# Fitting an antibody to a helical patch on a DciA family protein

This site on a DciA family protein from Ottowia thiooxydans poses a problem of mixed chemistry. Its helices and adjoining loops place nonpolar side chains beside charged ones and exposed backbone. A binder has to cover the greasy parts without stranding polar groups away from water.

Target sequence: MQTYRRSTSVSLLQAVEGAPTLSHLSHLASQSAVRLALIRPLMPKLLQAAVQAGALEEGSWCLLVPNSAAAAKLRQMTPSLLEVLQARGHPVEKLRIKIITTTGQPGFRR

Starting antibody Fv: VH: EVQLVESGGGLVQPGRSLRLSCAASGFTISNHFMHWVRQAPGKGLEWVSGINLPVGNTDYADSVKGRFTISRDNAKNSLYLQMNSLRAEDTALYYCAKITLSGSSKDYYSFYWGQGTLVTVSS VL: DIQMTQSPSSLSASVGDRVTITCRASQSIDYFLNWFQHKPGKAPKLLIYGASRLQSGVPSRFSGSGSGTDFTLTISSLQPEDFATYYCQQDMDLQQVTFGQGTKLEIK

Backbone model:
């Protein structure tokens, strides 16, 4: 199990039950969001608006895009994006790109 | 060895244009983050413009947006700053700068500067 | 836009003194804060990157600390060559960096 949990803010979450799991998921979500914040400005403008942070697990990081054209552009950039993440202290061993569509759900984009 | 050499500075009247060049050697500019940074007399360092060379995205300080354009010529390994509608407050020493990210050297991050080229905007 | 505020604006000190310069960001920049030394007639020189990582070739008397919005550069024992202007600079966005206004360190 991870050894990095426990903080003042985490104590409230632990009181709710499942706090180590909630704290771990919150940390992973934060680490995914930081990684996207580092590389989003480096993307073409249309991709910046469309890309979303996905799961980060054991060095594998997922990015979510709305269509195959966006996925192709992001895939072309992957080597340079991974280099930036490495240099900024947030390395990723593998980048996965997942296409998420909003079929049948007007007004949703996540 | 990384070297950045700025040129194209000089004395110009307000409202005129000037183009600065930054000749790069010791690396290929197409895979880096490059910037123009200026220092007005008696003032601090002010970021002017930046470019992500792999993608071509550009950004500008509000004070120069719409008047200045950052660009590159990969064949000449050079970065440019086209400065239009120059104003007295654009008077400064202009530096070309480069951010290098590497996972294989003793530093994962380096920031290189040229020696600067002086632009004076005066009637 | 992230604004960087340095304190103090100027500082007088003697050789051998311990010097501390602070930098505050208008919003969290995590650890993405660099420190530069700038002497008249020279190009700026990177001292510290990532808030606390010493650039190769920079003397160990320089150190950096902080995260989020509050950062500190410390010179543990001031040397004659350390009289210069010091800048903090954020690069959370590598295409759009922002400098503090500078701290001029003068000999007393």
């Amino acid at each position: 199990m991870q050894t990095y949990r426990r903080s003042t803010s985490v104590s409230l979450l632990q009181a709710v039950e499942g706090a180590p799991t909630l704290s771990h998921l919150s940390h992973l979500a934060s680490q995914s969001a930081v990684r996207l914040a580092l590389i989003r400005p480096l993307m073409p403008k249309l991709l910046q608006a469309a890309v979303q942070a996905g799961a980060l697990e054991e060095g594998s990081w997922c990015l979510l895009v709305p269509n195959s054209a966006a996925a192709a552009k992001l895939r072309q950039m992957t080597p340079s994006l991974l280099e930036v993440l490495q240099a900024r202290g947030h390395p990723v061993e593998k980048l996965r790109i997942k296409i998420i569509t909003t079929t049948g759900q007007p007004g949703f984009r996540r | 060895e990384v070297q950045l050499v700025e040129s194209g500075g000089g004395l110009v009247q307000p409202g005129r244009s000037l183009r600065l060049s930054c000749a790069a050697s010791g690396f290929t500019i197409s895979n880096h983050f490059m910037h123009w940074v200026r220092q007005a007399p008696g003032k601090g360092l002010e970021w002017v413009s930046g470019i992500n060379l792999p993608v071509g995205n550009t950004d500008y300080a509000d004070s120069v947006k719409g008047r200045f354009t950052i660009s590159r010529d990969n064949a000449k390994n050079s970065l440019y700053l086209q400065m239009n509608s120059l104003r007295a407050e654009d008077t400064a020493l202009y530096y070309c700068a480069k951010i290098t990210l590497s996972g294989s050297s003793k530093d994962y991050y380096s920031f290189y500067w040229g020696q600067g080229t002086l632009v004076t905007v005066s009637s | 836009d992230i604004q960087m505020t340095q304190s103090p604006s100027s500082l007088s000190a003697s050789v051998g003194d311990r010097v501390t310069i602070t930098c505050r960001a208008s919003q969290s920049i995590d650890y993405f804060l660099n420190w530069f030394q700038h002497k008249p007639g020279k190009a700026p020189k990177l001292l510290i990157y990532g808030a606390s990582r010493l650039q190769s070739g920079v003397p160990s008397r320089f150190s950096g600390s902080g995260s989020g919005t509050d950062f500190t550069l410390t010179i543990s024992s001031l040397q004659p060559e350390d009289f210069a202007t010091y800048y903090c600079q954020q690069d959370m966005d590598l295409q759009q960096v922002t400098f503090g206004q500078g701290t001029k360190l003068e000999i007393k």

All structures and binding effects described here come from computation, not experiment. Heavy- and light-chain residues carry the prefixes H: and L:, while unprefixed residues, such as the histidine H90, belong to the target. Numbering runs sequentially along each chain. Each variant is built on the best design so far and compared with it.

## 1. H:N52D + H:G103F

H:N52, in CDR-H2, hydrogen-bonds to the backbone of L42, while H:G103, in CDR-H3, has no steady target contact. The complex with both replacements is predicted to be looser than the starting one.

No reliable pose emerges. Aspartate cannot donate a hydrogen bond as asparagine can, and phenylalanine may crowd a flexible loop, but either could be responsible. The starting design stays.

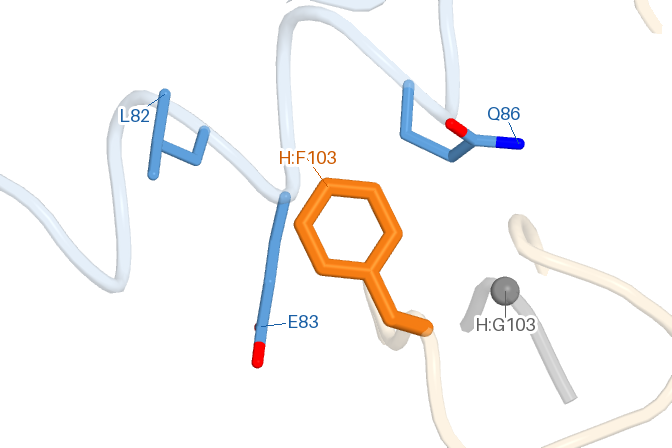
H:G103F near L82, E83 and Q86, with the old side chain gray, the new one orange and target residues blue. In every panel, a dashed line is a polar contact in that particular model; the text follows the consensus of the predictions, so the two can differ.

## 2. H:L101F + L:D30N

H:L101, in CDR-H3, lies against V84 and A87, and L:D30, in CDR-L1, grazes V34 and H90. For this variant, the interface is predicted to bind worse.

The model cannot place the binder with confidence. The larger ring may fit the helix poorly, although its effect cannot be separated from the lost charge. Neither replacement is kept.

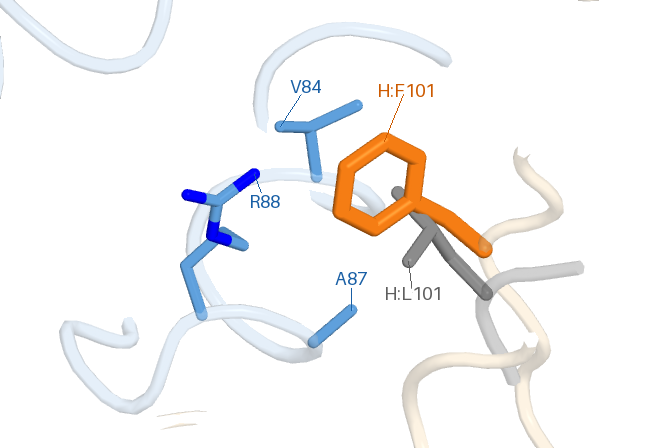
H:L101F beside V84, A87 and R88.

## 3. L:L94S

L:L94, in CDR-L3, rests against R88. The modelled interface with serine here is likely worse than that of the starting design.

Again the pose is uncertain. Arginine has a hydrocarbon stem beneath its charged tip, and serine is probably too small and polar to cover it. Leucine stays.

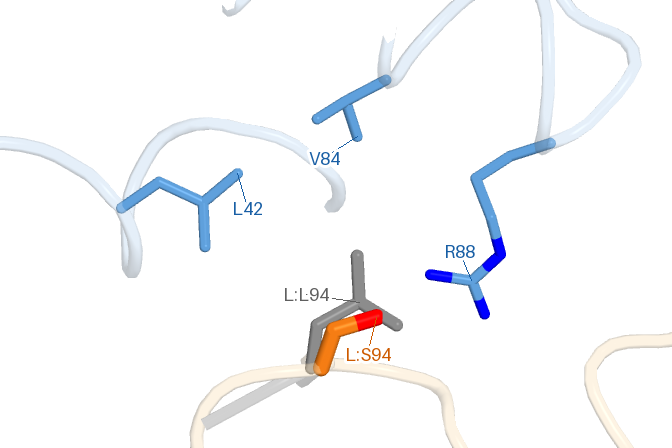
L:L94S laid onto the earlier design's pose, with L42, V84 and R88.

## 4. H:L53Y

H:L53 sits in CDR-H2 without a steady target contact. In the prediction, H:L53Y proves strongly favorable to binding.

The tyrosine only brushes L42, E83 and V84, and H:N52 loses its hydrogen bond to the L42 backbone. These contacts do not explain so large a gain, though a long aromatic side chain may help seat the loop against the helix. This becomes the best design so far.

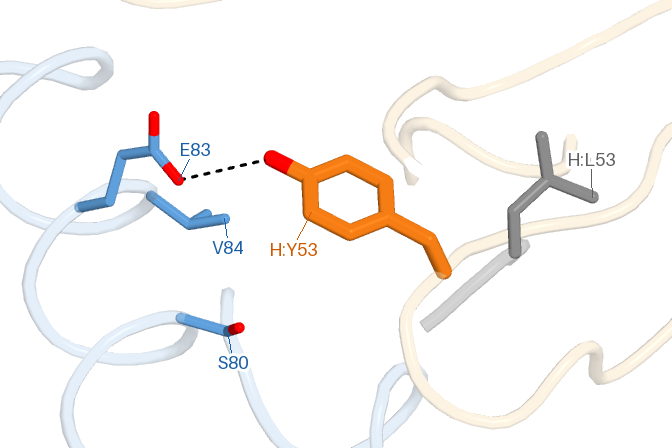
H:L53Y beside S80, E83 and V84.

## 5. H:V55I

H:V55, in CDR-H2, touches P44 and M77. Taken on its own, H:V55I appears to be binding-neutral in the model.

Isoleucine contacts L42, M43 and P44 but leaves M77. It seems to trade one nonpolar contact surface for another, and valine is retained.

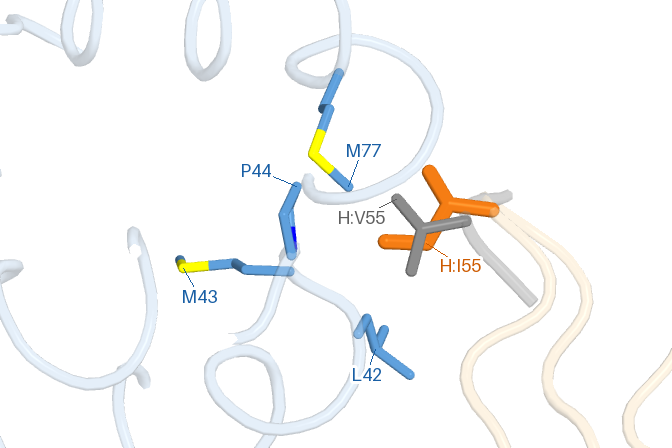
H:V55I among L42, M43, P44 and M77.

## 6. H:Y53N

H:Y53 lightly touches L42, E83 and V84. The complex bearing H:Y53N is predicted to be looser than with the best design so far.

Asparagine makes no steady contact. Like the original leucine, it is shorter than tyrosine and lacks a ring, which suggests that reach or aromatic surface matters here. Tyrosine stays.

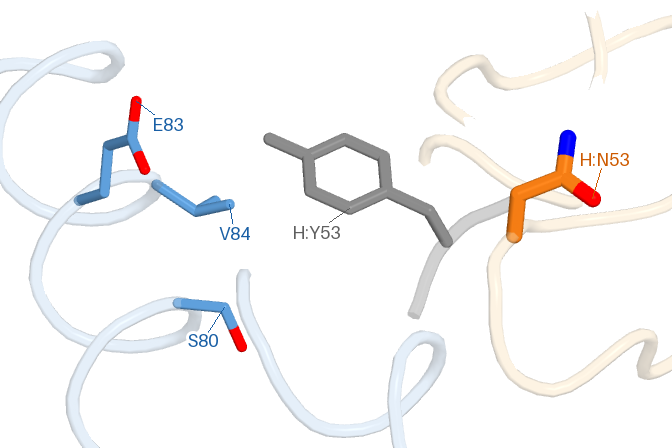
H:Y53N near S80, E83 and V84.

## 7. H:N52L

In the best design so far, H:N52 hydrogen-bonds to the P41 backbone and leans on L42. For the H:N52L variant, the interface is expected to bind about equally well.

Leucine lies against both P41 and L42. Nonpolar contact apparently compensates for the missing hydrogen bond, but with no clear gain the replacement is set aside.

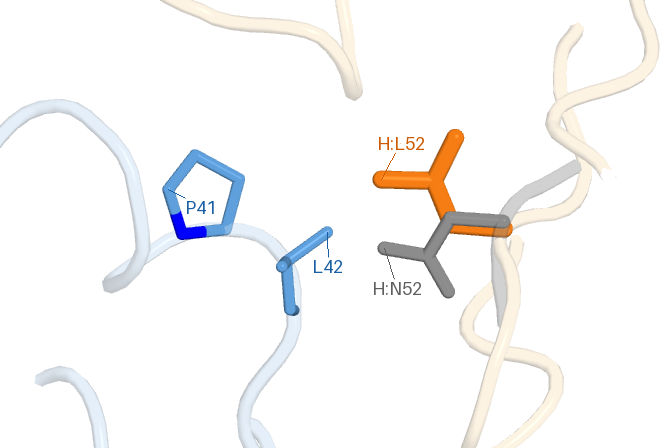
H:N52L beside P41 and L42.

## 8. L:D30L + L:F32Y

In CDR-L1, L:D30 now hydrogen-bonds to H90, and L:F32 lies against L38 and R88. The predicted interface with this pair is likely better than that of the best design so far.

L:L30 covers V34. L:Y32 keeps the ring contacts and adds hydrogen bonds to H90 and the R88 backbone. Elsewhere, H:F33 gains contact with V84 and H:N57 with K45. Plausibly the tyrosine hydroxyl takes over the polar role while leucine buries nonpolar surface, though neither replacement is tested alone. Both are carried forward.

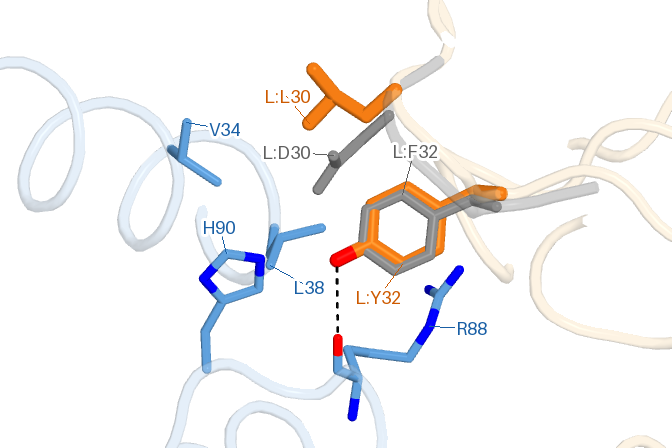
L:F32Y + L:D30L with V34, L38, R88 and H90.

## 9. H:N57Y + L:D91S + L:D93S + L:L94F

H:N57, in CDR-H2, hydrogen-bonds to the backbone of P41 and M43 and touches K45. In CDR-L3, L:D91 holds R88 through a salt bridge and a backbone hydrogen bond, L:D93 meets P41, and L:L94 meets R88. This combination seems strongly unfavorable to predicted binding.

The pose shifts. H:Y57 lies on P44 and M77 without the former hydrogen bonds, and L:S91 keeps the backbone bond but loses the salt bridge. L:S93 still meets P41, while L:F94 spreads across L42, V84 and R88. H:Y53 and H:V55 find new contacts, but H:N52 and H:P54 lose theirs. The added packing probably fails to repay the lost polar anchors, though no single replacement can be blamed. None is kept.

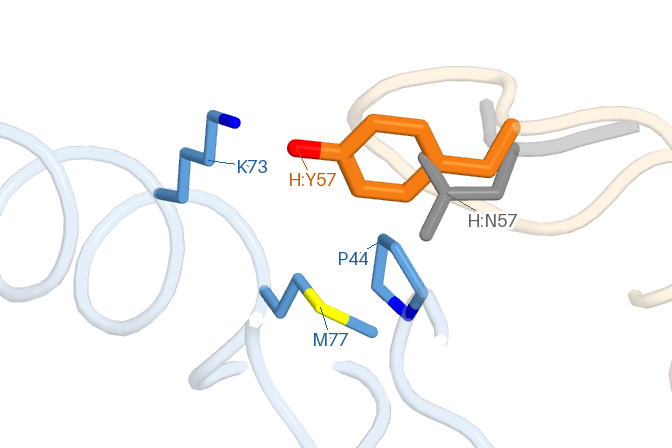
H:N57Y with P44, K73 and M77, the old binder laid onto the new pose.

## 10. H:N52I + H:V55I + H:Y108G + L:I29V

H:N52 hydrogen-bonds to the P41 backbone, and H:V55 touches P44 and M77. H:Y108, in CDR-H3, grazes A87, while L:I29, in CDR-L1, has no steady target contact. Taken together, these replacements appear to favor binding in the model.

H:I52 settles on L42 and H:I55 on M43 and P44, whereas H:G108 and L:V29 make no steady contact. H:Y53 now packs against S80 and V84, and H:P54 gains L42. In exchange, H:F33 and H:L101 leave V84, and H:N57 leaves K45.

CDR-H2 may fit the nonpolar patch more closely as a whole. H:V55I was neutral alone in an earlier design, and the gain cannot be assigned to any one replacement. All four are carried forward.

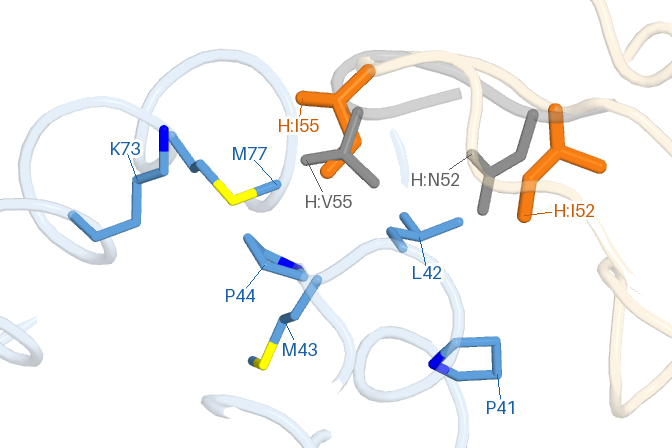
H:V55I + H:N52I with P41, L42, M43, P44, K73 and M77.

## 11. H:Y53N + L:Y32M

H:Y53 covers S80 and V84 and hydrogen-bonds to E83. L:Y32 lies against L38 and R88 and hydrogen-bonds to H90 and the R88 backbone. The complex with both replaced is predicted to be much looser.

H:N53 has no steady contact, and L:M32 preserves the packing without the hydrogen bonds. The pose shifts, H:P54 leaves L42 and S80, and L:M92 loses its backbone bond to R88. H:Y53N was already unfavorable alone, and the missing light-chain hydroxyl may add to the cost. Both tyrosines stay.

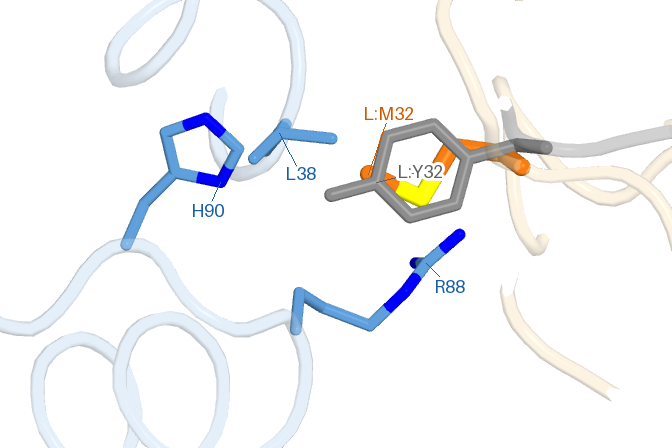
L:Y32M beside L38, R88 and H90.

## 12. H:T58V + L:Y32A + L:D91V + L:D93N

H:T58, in CDR-H2, makes a backbone hydrogen bond to K45. L:Y32 engages L38, R88 and H90, L:D91 pairs with R88, and L:D93 touches P41. For this variant, the interface is expected to bind far worse.

No dependable pose is found. Removing both a ring and a countercharge from around R88 is a plausible cause, but the other replacements may contribute. The variant is dropped.

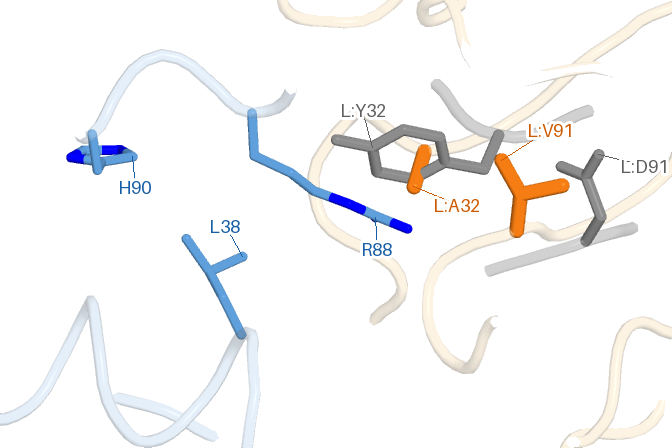
L:Y32A + L:D91V near L38, R88 and H90.

## 13. H:Y53E + L:Y32R

H:Y53 spans S80, E83 and V84, and L:Y32 spans L38, R88 and H90. The modelled interface with these charged replacements is likely far worse than that of the best design so far.

The binder's placement is uncertain. In the earlier pose, glutamate would sit near E83 and arginine near R88, so like charges may repel at both places, on top of the loss of the rings. Neither is kept.

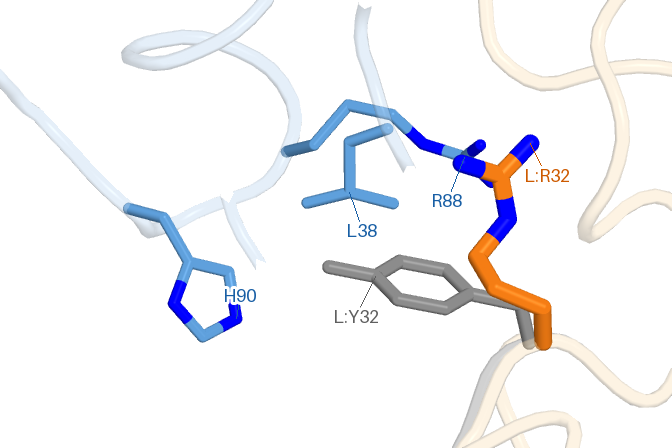
L:Y32R laid onto the earlier design's pose, with L38, R88 and H90.

## 14. H:I52S + H:Y53D

H:I52 rests on L42, next to H:Y53 with its contacts to S80, E83 and V84. This pair seems strongly unfavorable to computed binding.

Both new side chains merely skim L42. H:P54 loses that residue, and L:M92 loses its backbone bond to R88. Short polar side chains probably leave the nonpolar patch poorly covered, and aspartate is an unlikely partner for E83. The previous residues stay.

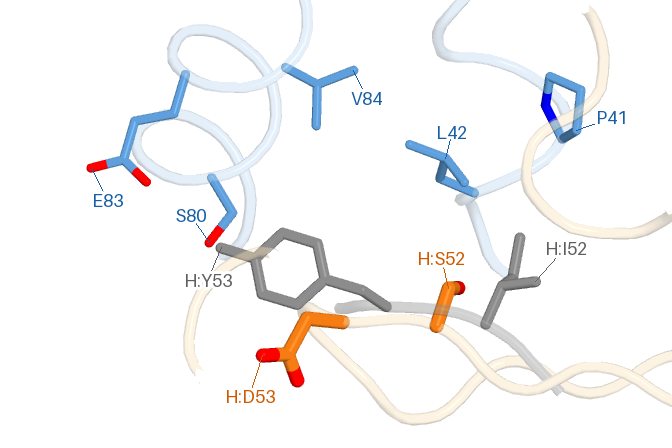
H:Y53D + H:I52S with P41, L42, S80, E83 and V84.

## 15. H:I55D + L:Y32Q

H:I55 covers M43 and P44, while L:Y32 packs and hydrogen-bonds around R88. Taken together, the replacements appear to disfavor binding strongly in the model.

There is no trustworthy pose to inspect. Aspartate would bring charge to a nonpolar surface, and glutamine offers hydrogen bonding without a ring. Either may be costly, and both are discarded.

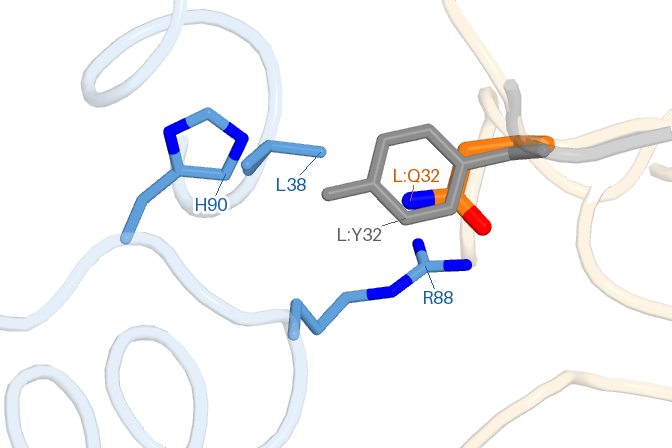
L:Y32Q laid onto the earlier design's pose, with L38, R88 and H90.

## 16. H:P54F + L:Y32F

H:P54, in CDR-H2, nestles against L42, M77 and S80, and L:Y32 hydrogen-bonds to H90 and the R88 backbone. The complex bearing this pair is predicted to be much looser.

L:F32 keeps the packing on L38 and R88 but neither hydrogen bond. H:F54 touches L42, S80 and L81, and H:F33 and H:L101 regain V84, but H:Y53 loses S80, E83 and V84. The bulky ring may displace its neighbor, an effect that cannot be separated from the missing hydroxyl. Neither replacement is kept.

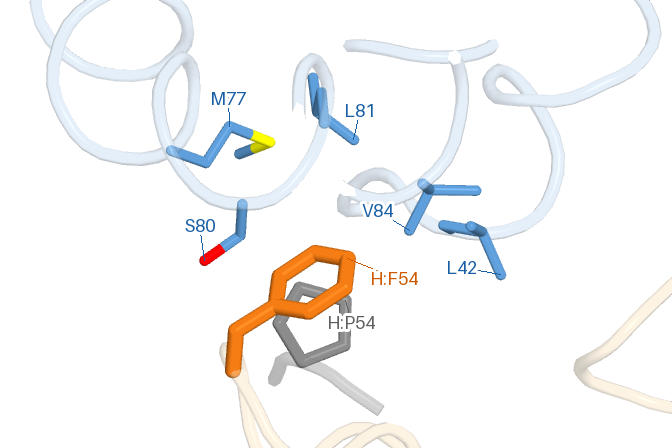
H:P54F among L42, M77, S80, L81 and V84.

## The resulting design

The best design overall is variant 10, which carries H:N52I + H:L53Y + H:V55I + H:Y108G + L:I29V + L:D30L + L:F32Y. It is predicted to bind far better than the starting design, with a confidently modelled interface.

Final sequence: VH: EVQLVESGGGLVQPGRSLRLSCAASGFTISNHFMHWVRQAPGKGLEWVSGIIYPIGNTDYADSVKGRFTISRDNAKNSLYLQMNSLRAEDTALYYCAKITLSGSSKDGYSFYWGQGTLVTVSS VL: DIQMTQSPSSLSASVGDRVTITCRASQSVLYYLNWFQHKPGKAPKLLIYGASRLQSGVPSRFSGSGSGTDFTLTISSLQPEDFATYYCQQDMDLQQVTFGQGTKLEIK

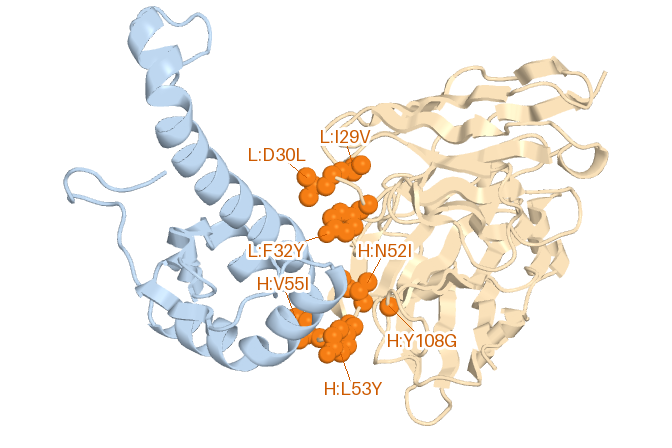
The whole final complex, with the target pale blue, the binder pale orange and side chains that differ from the start as orange spheres.

## What this target wants from a binder

On the heavy chain, the predictions favor nonpolar cover for L42, M43, P44 and M77, supplied by H:F33, H:I52, H:P54 and H:I55. Asparagine also serves at H:52 and valine at H:55. The clearest single preference is tyrosine at H:53, which covers S80 and V84 and hydrogen-bonds to E83. Alongside it, H:N57 and H:T58 provide hydrogen bonds to the stretch from P41 to K45.

The other focus is R88. The favored arrangement gives it a countercharge from L:D91, backbone hydrogen bonds from L:D91 and L:M92, and nonpolar cover from L:L94 and H:L101. Tyrosine at L:32 joins L38, R88 and H90 through its ring and hydroxyl, while L:L30 covers V34 and L:D93 meets P41.

The predictions argue against small polar residues at H:53 and L:94. With less certainty, since these changes come only in combinations, they also discourage acidic residues in CDR-H2, bulky rings at H:54, H:57 or H:101, removing the charge at L:91, and giving up the tyrosine at L:32.